A helical minibinder against a bacterial DUF6265 domain-containing protein

The starting design is an 84-residue minibinder that lays its second and third helices across the strands and loops of a bacterial DUF6265 domain-containing protein. All structures and outcomes here are computed, and none comes from experiment.

Target sequence: MRALFFVFLLNCAWLSAQDTLQLQEGQYPPKGNLEQVSWITGHWQGEVFGGISEEIWSAPDGDSMMFVFRLVNEGKVTFYEIGHMREIDNTLLMQLKHFDGNLKGWESKDETVDFKLVKIEANKVYFEGITYELISENEMHVYVLVEGKEVLFKYRKS

Starting binder: NALPRAFERMSRAEKREFLRTLESKFQQSGHLIREKDEDAPPETRRLFLRILFKIAALAQDPEGPTDAELDRLVDLIDEFLARQ

A model of the two together, with the target as the first chain:
Amino acid sequence: MRALFFVFLLNCAWLSAQDTLQLQEGQYPPKGNLEQVSWITGHWQGEVFGGISEEIWSAPDGDSMMFVFRLVNEGKVTFYEIGHMREIDNTLLMQLKHFDGNLKGWESKDETVDFKLVKIEANKVYFEGITYELISENEMHVYVLVEGKEVLFKYRKS
Amino acid sequence: NALPRAFERMSRAEKREFLRTLESKFQQSGHLIREKDEDAPPETRRLFLRILFKIAALAQDPEGPTDAELDRLVDLIDEFLARQ
Repeated sequence: MRALFFVFLLNCAWLSAQDTLQLQEGQYPPKGNLEQVSWITGHWQGEVFGGISEEIWSAPDGDSMMFVFRLVNEGKVTFYEIGHMREIDNTLLMQLKHFDGNLKGWESKDETVDFKLVKIEANKVYFEGITYELISENEMHVYVLVEGKEVLFKYRKS
Repeated sequence: NALPRAFERMSRAEKREFLRTLESKFQQSGHLIREKDEDAPPETRRLFLRILFKIAALAQDPEGPTDAELDRLVDLIDEFLARQ
């Protein structure tokens, strides 16, 4: 009984080892500022979904780092994201909206898709379900949680 | 329930190649649907994106998808198509 329970716990812990995190119930976002994540600034491009994805991030200013995401497949834009990481209440919040290739929005005027800060490390920042990791000066990974699995975006600086 | 047995006949490499092909074909279907009905509700677009990311997550899994994961993916695609 104990040996079988121990093996099951080890397997469950091993299967749950992922690069994305969530805040636990009752947990508040930790303190953070944009200078801790300013390494995200730049023009990044990678191959994903059988197409080309890009993220362009501004340097910090006005308590924000603004960004755009674009996925192109077979010569057409599948969708855009437009948003920012912002400083608010001594922490970071990532907010975005989705758009069709013709820039028609998915979210209503006052609606955003929000990701709270979970953790910051020297070269890795965790928002709820999305993680940015600097691998080298010109290489960045983005991990996106999808129903118990992760999609990996391997970006190179353009 | 014939779908799970069809996947049992595919090798890991064949399953991965199937998923990679599906990524592009599903996006092409999405482009055609949006060109036809630009006023479709946002829930349709969110379901489309959920399916696209699910395909990619399964395609990136080095062990490949389980039969249950493939069954669930097909159910999501059927739901999306039924809404069109």

On helix 2, Q27 hydrogen bonds to the target's T78 and F49 backbone, and S24 to its N73. On helix 3, F53 sits against target F49, V144, V146, V151 and F153, while the binder's L49 lies on target F79 and W106. Around them, binder R45 pairs with target D100, and R50 and K54 with target E147. The design is our first running best, and each mutant is built on the running best of the moment.

With E23H/A57L, interaction with the target is predicted to be strongly disfavoured. Binder E23 rests on target F49, and A57 just grazes the target strand from K149 to V151. Leucine may crowd that strand, but the mutant cannot be placed reliably, so there are no new contacts to judge by.

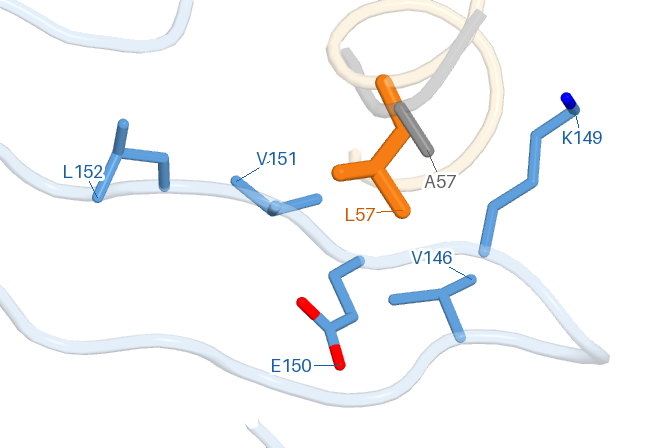
A57L laid onto the earlier pose near target K149, E150 and V151, with the old side chain gray, the new one orange and target residues blue. Throughout, dashed lines are the polar contacts of just the one model drawn; the description keeps to bonds found in a majority of the models.

E38Q/A56M is expected to make the binder much less potent. In the loop, Q38 reduces a salt bridge with target K104 to a hydrogen bond. On helix 3, M56 keeps target V151 but trades F49 for V48. Helix 2 also loses its bonds to target N73 and the F49 backbone, so the longer side chain may be unsettling the fit around F49.

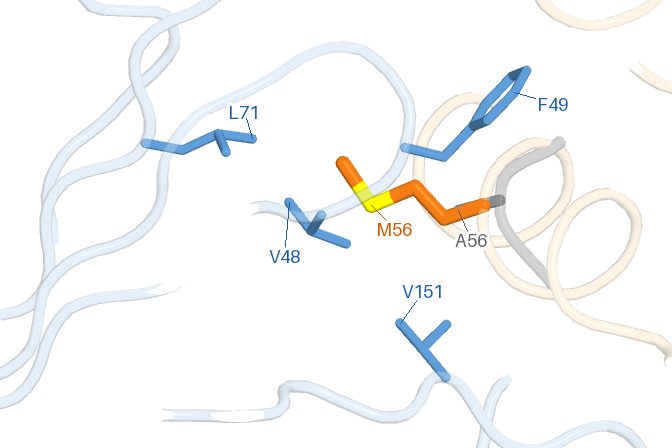
A56M with target V48, F49, L71 and V151.

E23A/L49R comes up as a possible loss of affinity in the model. The contacts do not explain it. A23 still touches target F49, and the binder's R49 keeps target F79 and W106 while adding a salt bridge to E81 and a hydrogen bond to H98.

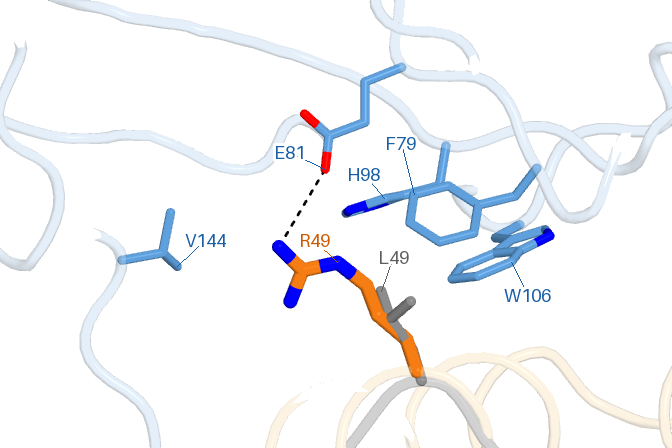
L49R with target F79, E81, H98 and W106.

Given E38Q/R45L/L52M, predicted binding drops sharply, and the binder adopts a different pose. Q38 has no lasting partner, L45 gives up target D100 and W106, and M52 moves from target F49 to V146 and E147. Losing the salt bridges at 38 and 45 may remove what holds the helices in register.

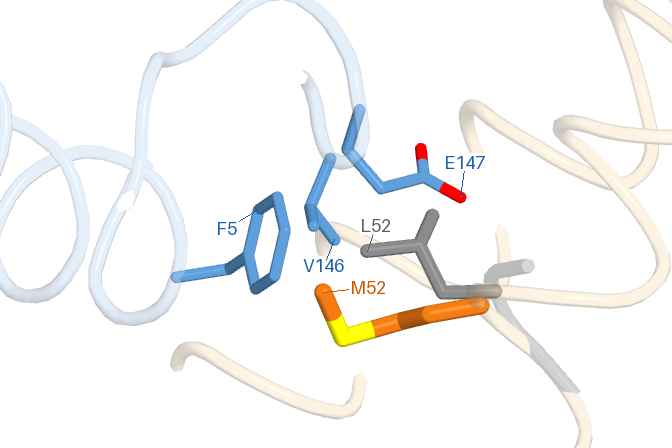
L52M with target F5, V146 and E147, the old binder laid onto the new pose.

Compared with the running best, E23M/Q28W shows a loss of computed affinity. M23 lets go of target F49, and W28 only brushes that ring, much as Q28 brushed target E74. Binder S24 and Q27 lose their hold on target N73, so these greasier side chains seem to loosen helix 2 for little return.

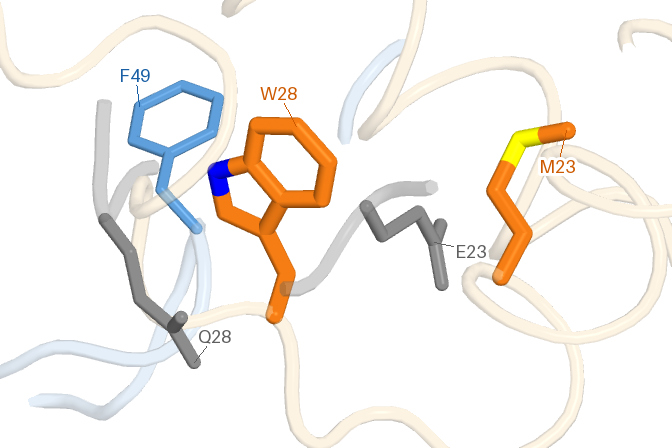
E23M and Q28W with target F49, the old binder laid onto the new pose.

Q28H/P42V/L58D appears to compromise modelled binding. H28 skims target F49 and G50, V42 touches target W106 as the proline did, and D58 turns a packing contact with target K149 into a salt bridge. The pose shifts, however, and helix 2 again loses its bonds to target N73 and the F49 backbone, which may outweigh the new charge pair.

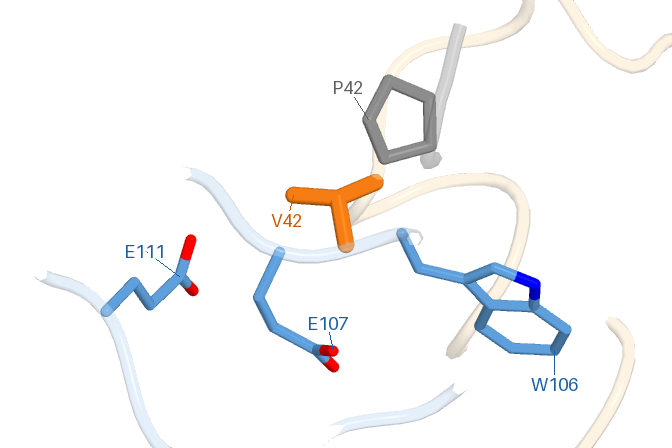
P42V with target W106, E107 and E111.

Under L49D/E69R, the predicted interaction is heavily disfavoured, and no dependable pose emerges. On the old pose, D49 would replace a leucine lying on target F79 and W106 with a short acid near target E81. R69, on helix 4, would face its former partner, target K149, with a like charge. Either could plausibly do the damage.

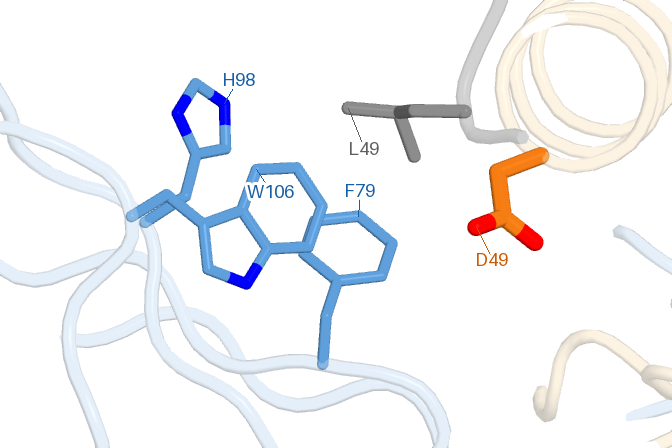
L49D laid onto the earlier pose near target F79, H98 and W106.

Q27E/F53M is predicted to leave the binder far less potent. E27 keeps none of the glutamine's contacts with target F49, N73 and T78, perhaps because a carboxylate cannot donate hydrogen bonds as an amide can. M53 stays in the target's hydrophobic patch but no longer reaches F153.

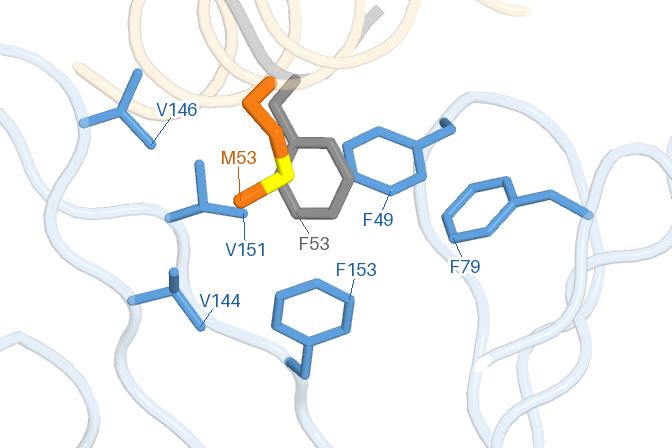
F53M with target F49, F79, V144, V146, V151 and F153.

G30W/R45K/L49K registers as a possible gain in predicted affinity and becomes the running best. W30 only grazes target T78 and D100, and K45 preserves the contacts with target D100 and W106. The binder's K49 lays its aliphatic stem on target F79, H98 and W106 and pairs its amine with E81 and H98, while binder F53 picks up target F79. Lysine seems to suit this aromatic site with its acidic edge. Arginine made similar contacts in a mutant that fared worse, though, so either the shape matters or the accompanying mutations do.

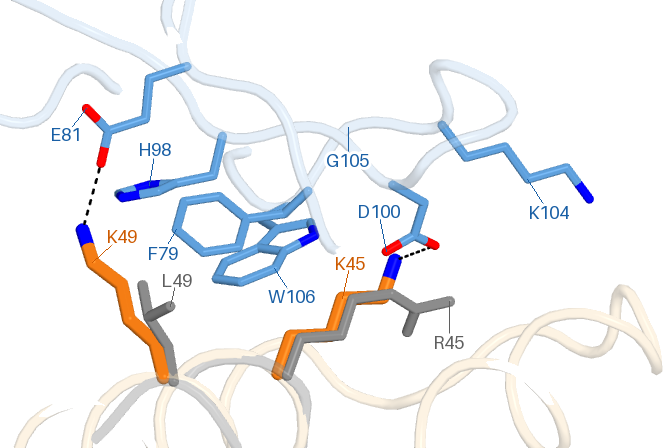
R45K and L49K with target F79, E81, H98, D100 and W106.

With K45H/R50Y, computed binding falls. H45 stays against target W106 but loses the salt bridge to D100, and Y50 exchanges its salt bridge to target E147 for packing and a hydrogen bond. Helix 2 gains some hydrogen bonds and sheds another, apparently not enough to replace the charge pairs.

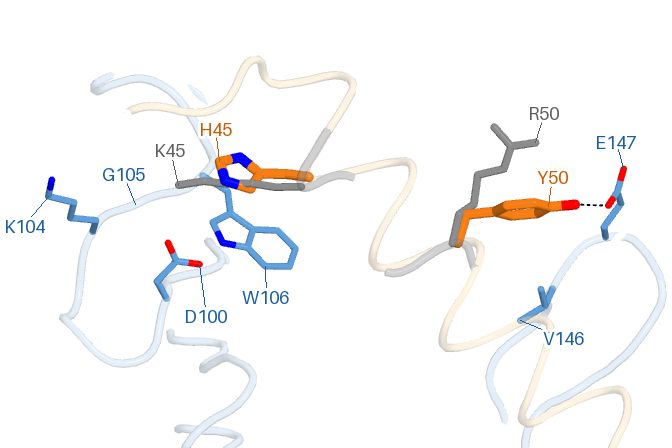
K45H and R50Y with target D100, W106, V146 and E147.

Against the running best, Q28R/E38P/R50K shows a gain in predicted affinity, and all three are carried forward. R28 converts a simple contact with target E74 into a salt bridge, and K50 lies along target E147 while keeping the charge pair. P38 replaces a glutamate that by now has no stable partner, and binder P42 settles on target W106. Better charge matching is a reasonable reading, though the proline may also help by stiffening the loop.

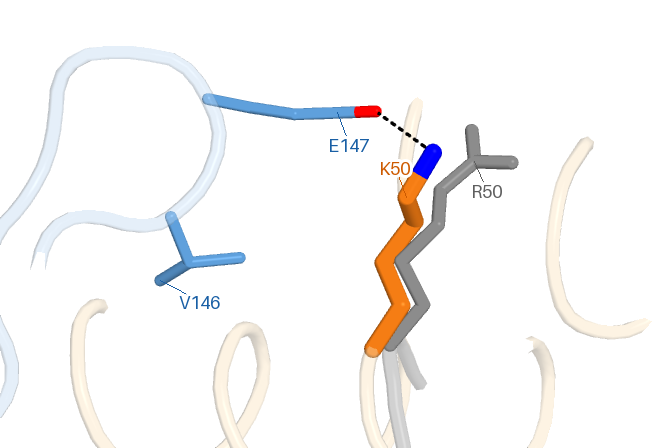
R50K with target V146 and E147.

H31N/K49L/K50R looks, in the model, to weaken binding. N31 largely loses the histidine's contacts with target K76 and T78. The binder's L49 still covers target F79, H98 and W106 but cannot make the polar bonds to E81 and H98, and R50 keeps the salt bridge to target E147 without the packing. The result fits a preference for the two lysines, but the change at 31 could also account for it.

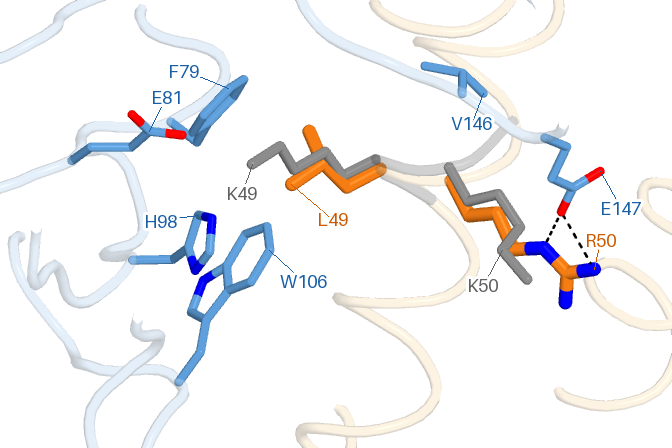
K49L and K50R with target F79, E81, H98, W106 and E147.

Under K45I/A57G/R72L, the modelled interaction is much less favourable. I45 retains target W106 but not D100, G57 loses its contact with target K149, and L72 abandons the salt bridge from helix 4 to target E147. Two more of the target's acids lose a partner, and glycine may also soften helix 3.

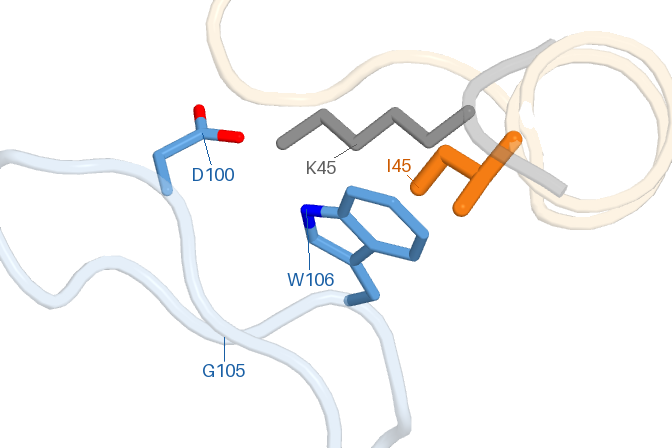
K45I with target D100, G105 and W106.

Q27E/K50L/A57E is likely to lower potency, going by the prediction. E27 holds target N73 but loses T78 and the F49 backbone, and it sits near the like charge of target E74. L50 touches target E147 without balancing its charge. E57 spreads along target K149 to V151, but binder A56 and L58 lose their contacts there, suggesting little net benefit.

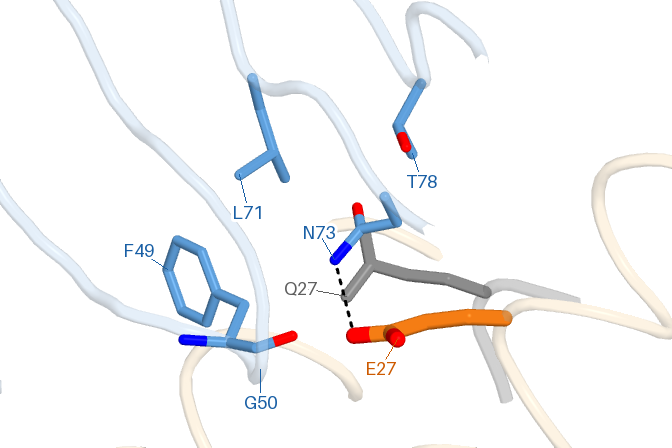
Q27E with target F49, G50, L71, N73 and T78.

K45Q/L52F is marked as a large possible loss of computed affinity. Q45 hydrogen bonds to target W106 in place of pairing with D100. F52 reaches beyond target F49 to L71 and N73, while binder S24 loses its bond to N73, and Q27 and H31 each lose a contact with target T78. The ring may be intruding on the surface that helix 2 uses.

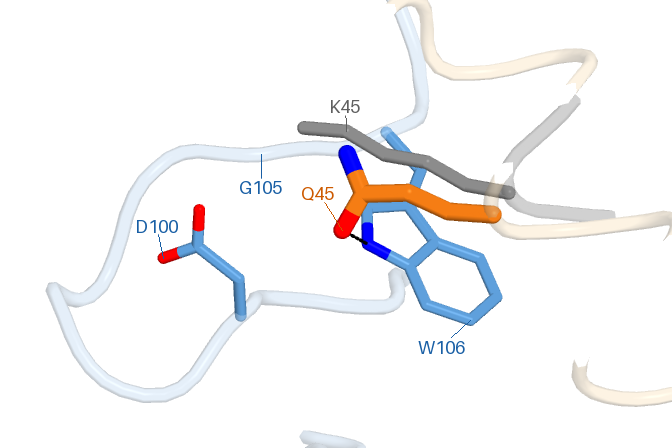
K45Q with target D100, G105 and W106.

Given Q27E/K45S/F53M, predicted binding declines. E27 again keeps only target N73, S45 touches target W106 without reaching D100, and M53 lacks the phenylalanine's contacts with target F79 and F153. Curiously, the drop is milder than for Q27E/F53M earlier, although the background differs.

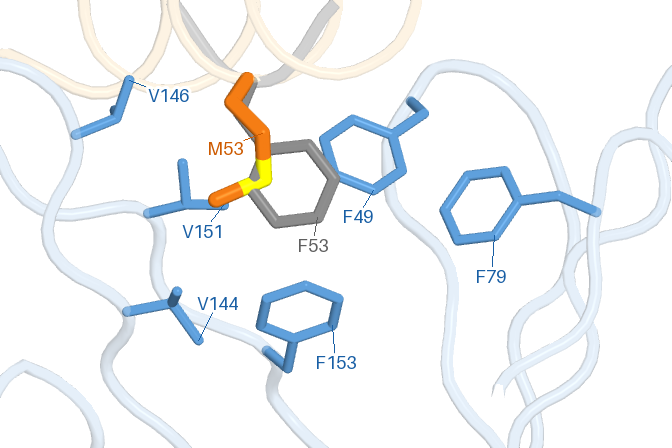
F53M with target F49, F79, V144, V146, V151 and F153.

Relative to the running best, R46Y/K54Y gains predicted affinity and takes its place. R46 only skirted target W106 and E107, whereas Y46 lies against both and hydrogen bonds to E107. Y54 gives up a salt bridge to target E147 to rest on E147 and K149. That acid still has binder K50 and R72 as partners, which may be why a broad ring is affordable here.

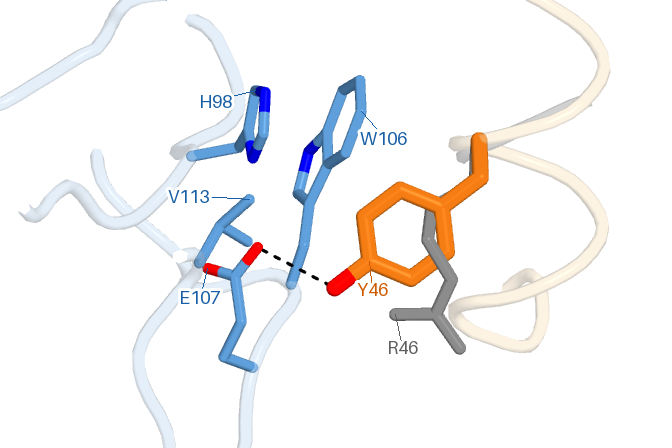
R46Y with target H98, W106, E107 and V113.

S24G/R28M appears neutral for modelled binding, so the running best stands. G24 loses the hydrogen bond to target N73, and M28 touches target E74 without the salt bridge, while binder E23 gains a bond to the target's F49 backbone and Q60 regains target V151. Either the lost bonds contribute little or the gains offset them. That cautions against blaming earlier losses on the S24 bond or crediting R28 with much.

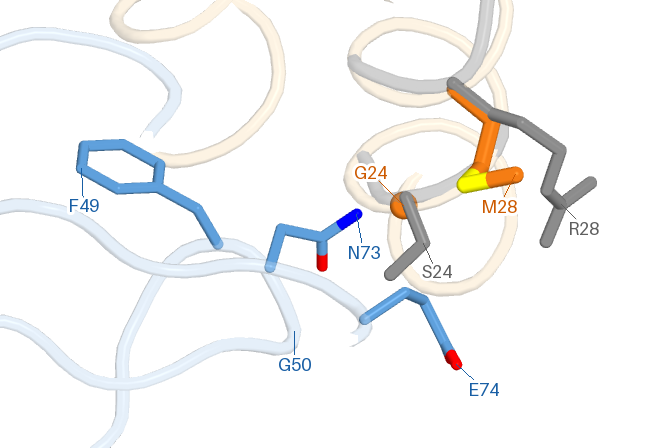
S24G and R28M with target F49, G50, N73 and E74.

The best design overall carries Q28R/G30W/E38P/R45K/R46Y/L49K/R50K/K54Y. It is predicted to bind far better than the starting design, and its interface is modelled with confidence.

Final binder: NALPRAFERMSRAEKREFLRTLESKFQRSWHLIREKDPDAPPETKYLFKKILFYIAALAQDPEGPTDAELDRLVDLIDEFLARQ

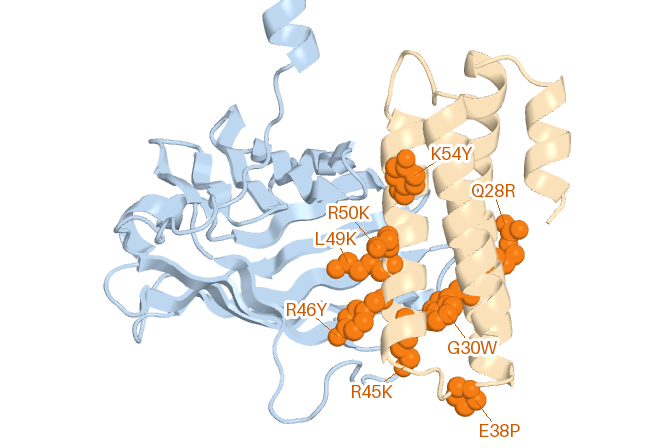
The final complex, with the target pale blue, the binder pale orange and side chains that differ from the start as orange spheres.

Every mutant changes several positions, so the preferences of this target are inferences. The predictions favor a hydrophobic centre, with phenylalanine at binder position 53 against target F49, F79, F153 and the nearby valines, flanked by L52 and small alanines at 56 and 57. On helix 2 they favor glutamine at 27 for target T78 and the F49 backbone, with E23 and H31 kept in place. Positions 24 and 28 look more forgiving.

Around that centre, the predictions favor long basic side chains facing the target's acids: lysine at binder 45 for D100, lysine at 49 for E81 and its aromatic neighbours, and lysine at 50 with arginine at 72 for E147. Tyrosines at binder 46 and 54 suit the edges, beside target W106 and K149 respectively. They argue against an acid at binder 27 or 49, methionine at 53, extra bulk at 52, 56 or 57, and above all an uncharged residue at 45, since every mutant that gives up the salt bridge to target D100 is predicted to bind worse.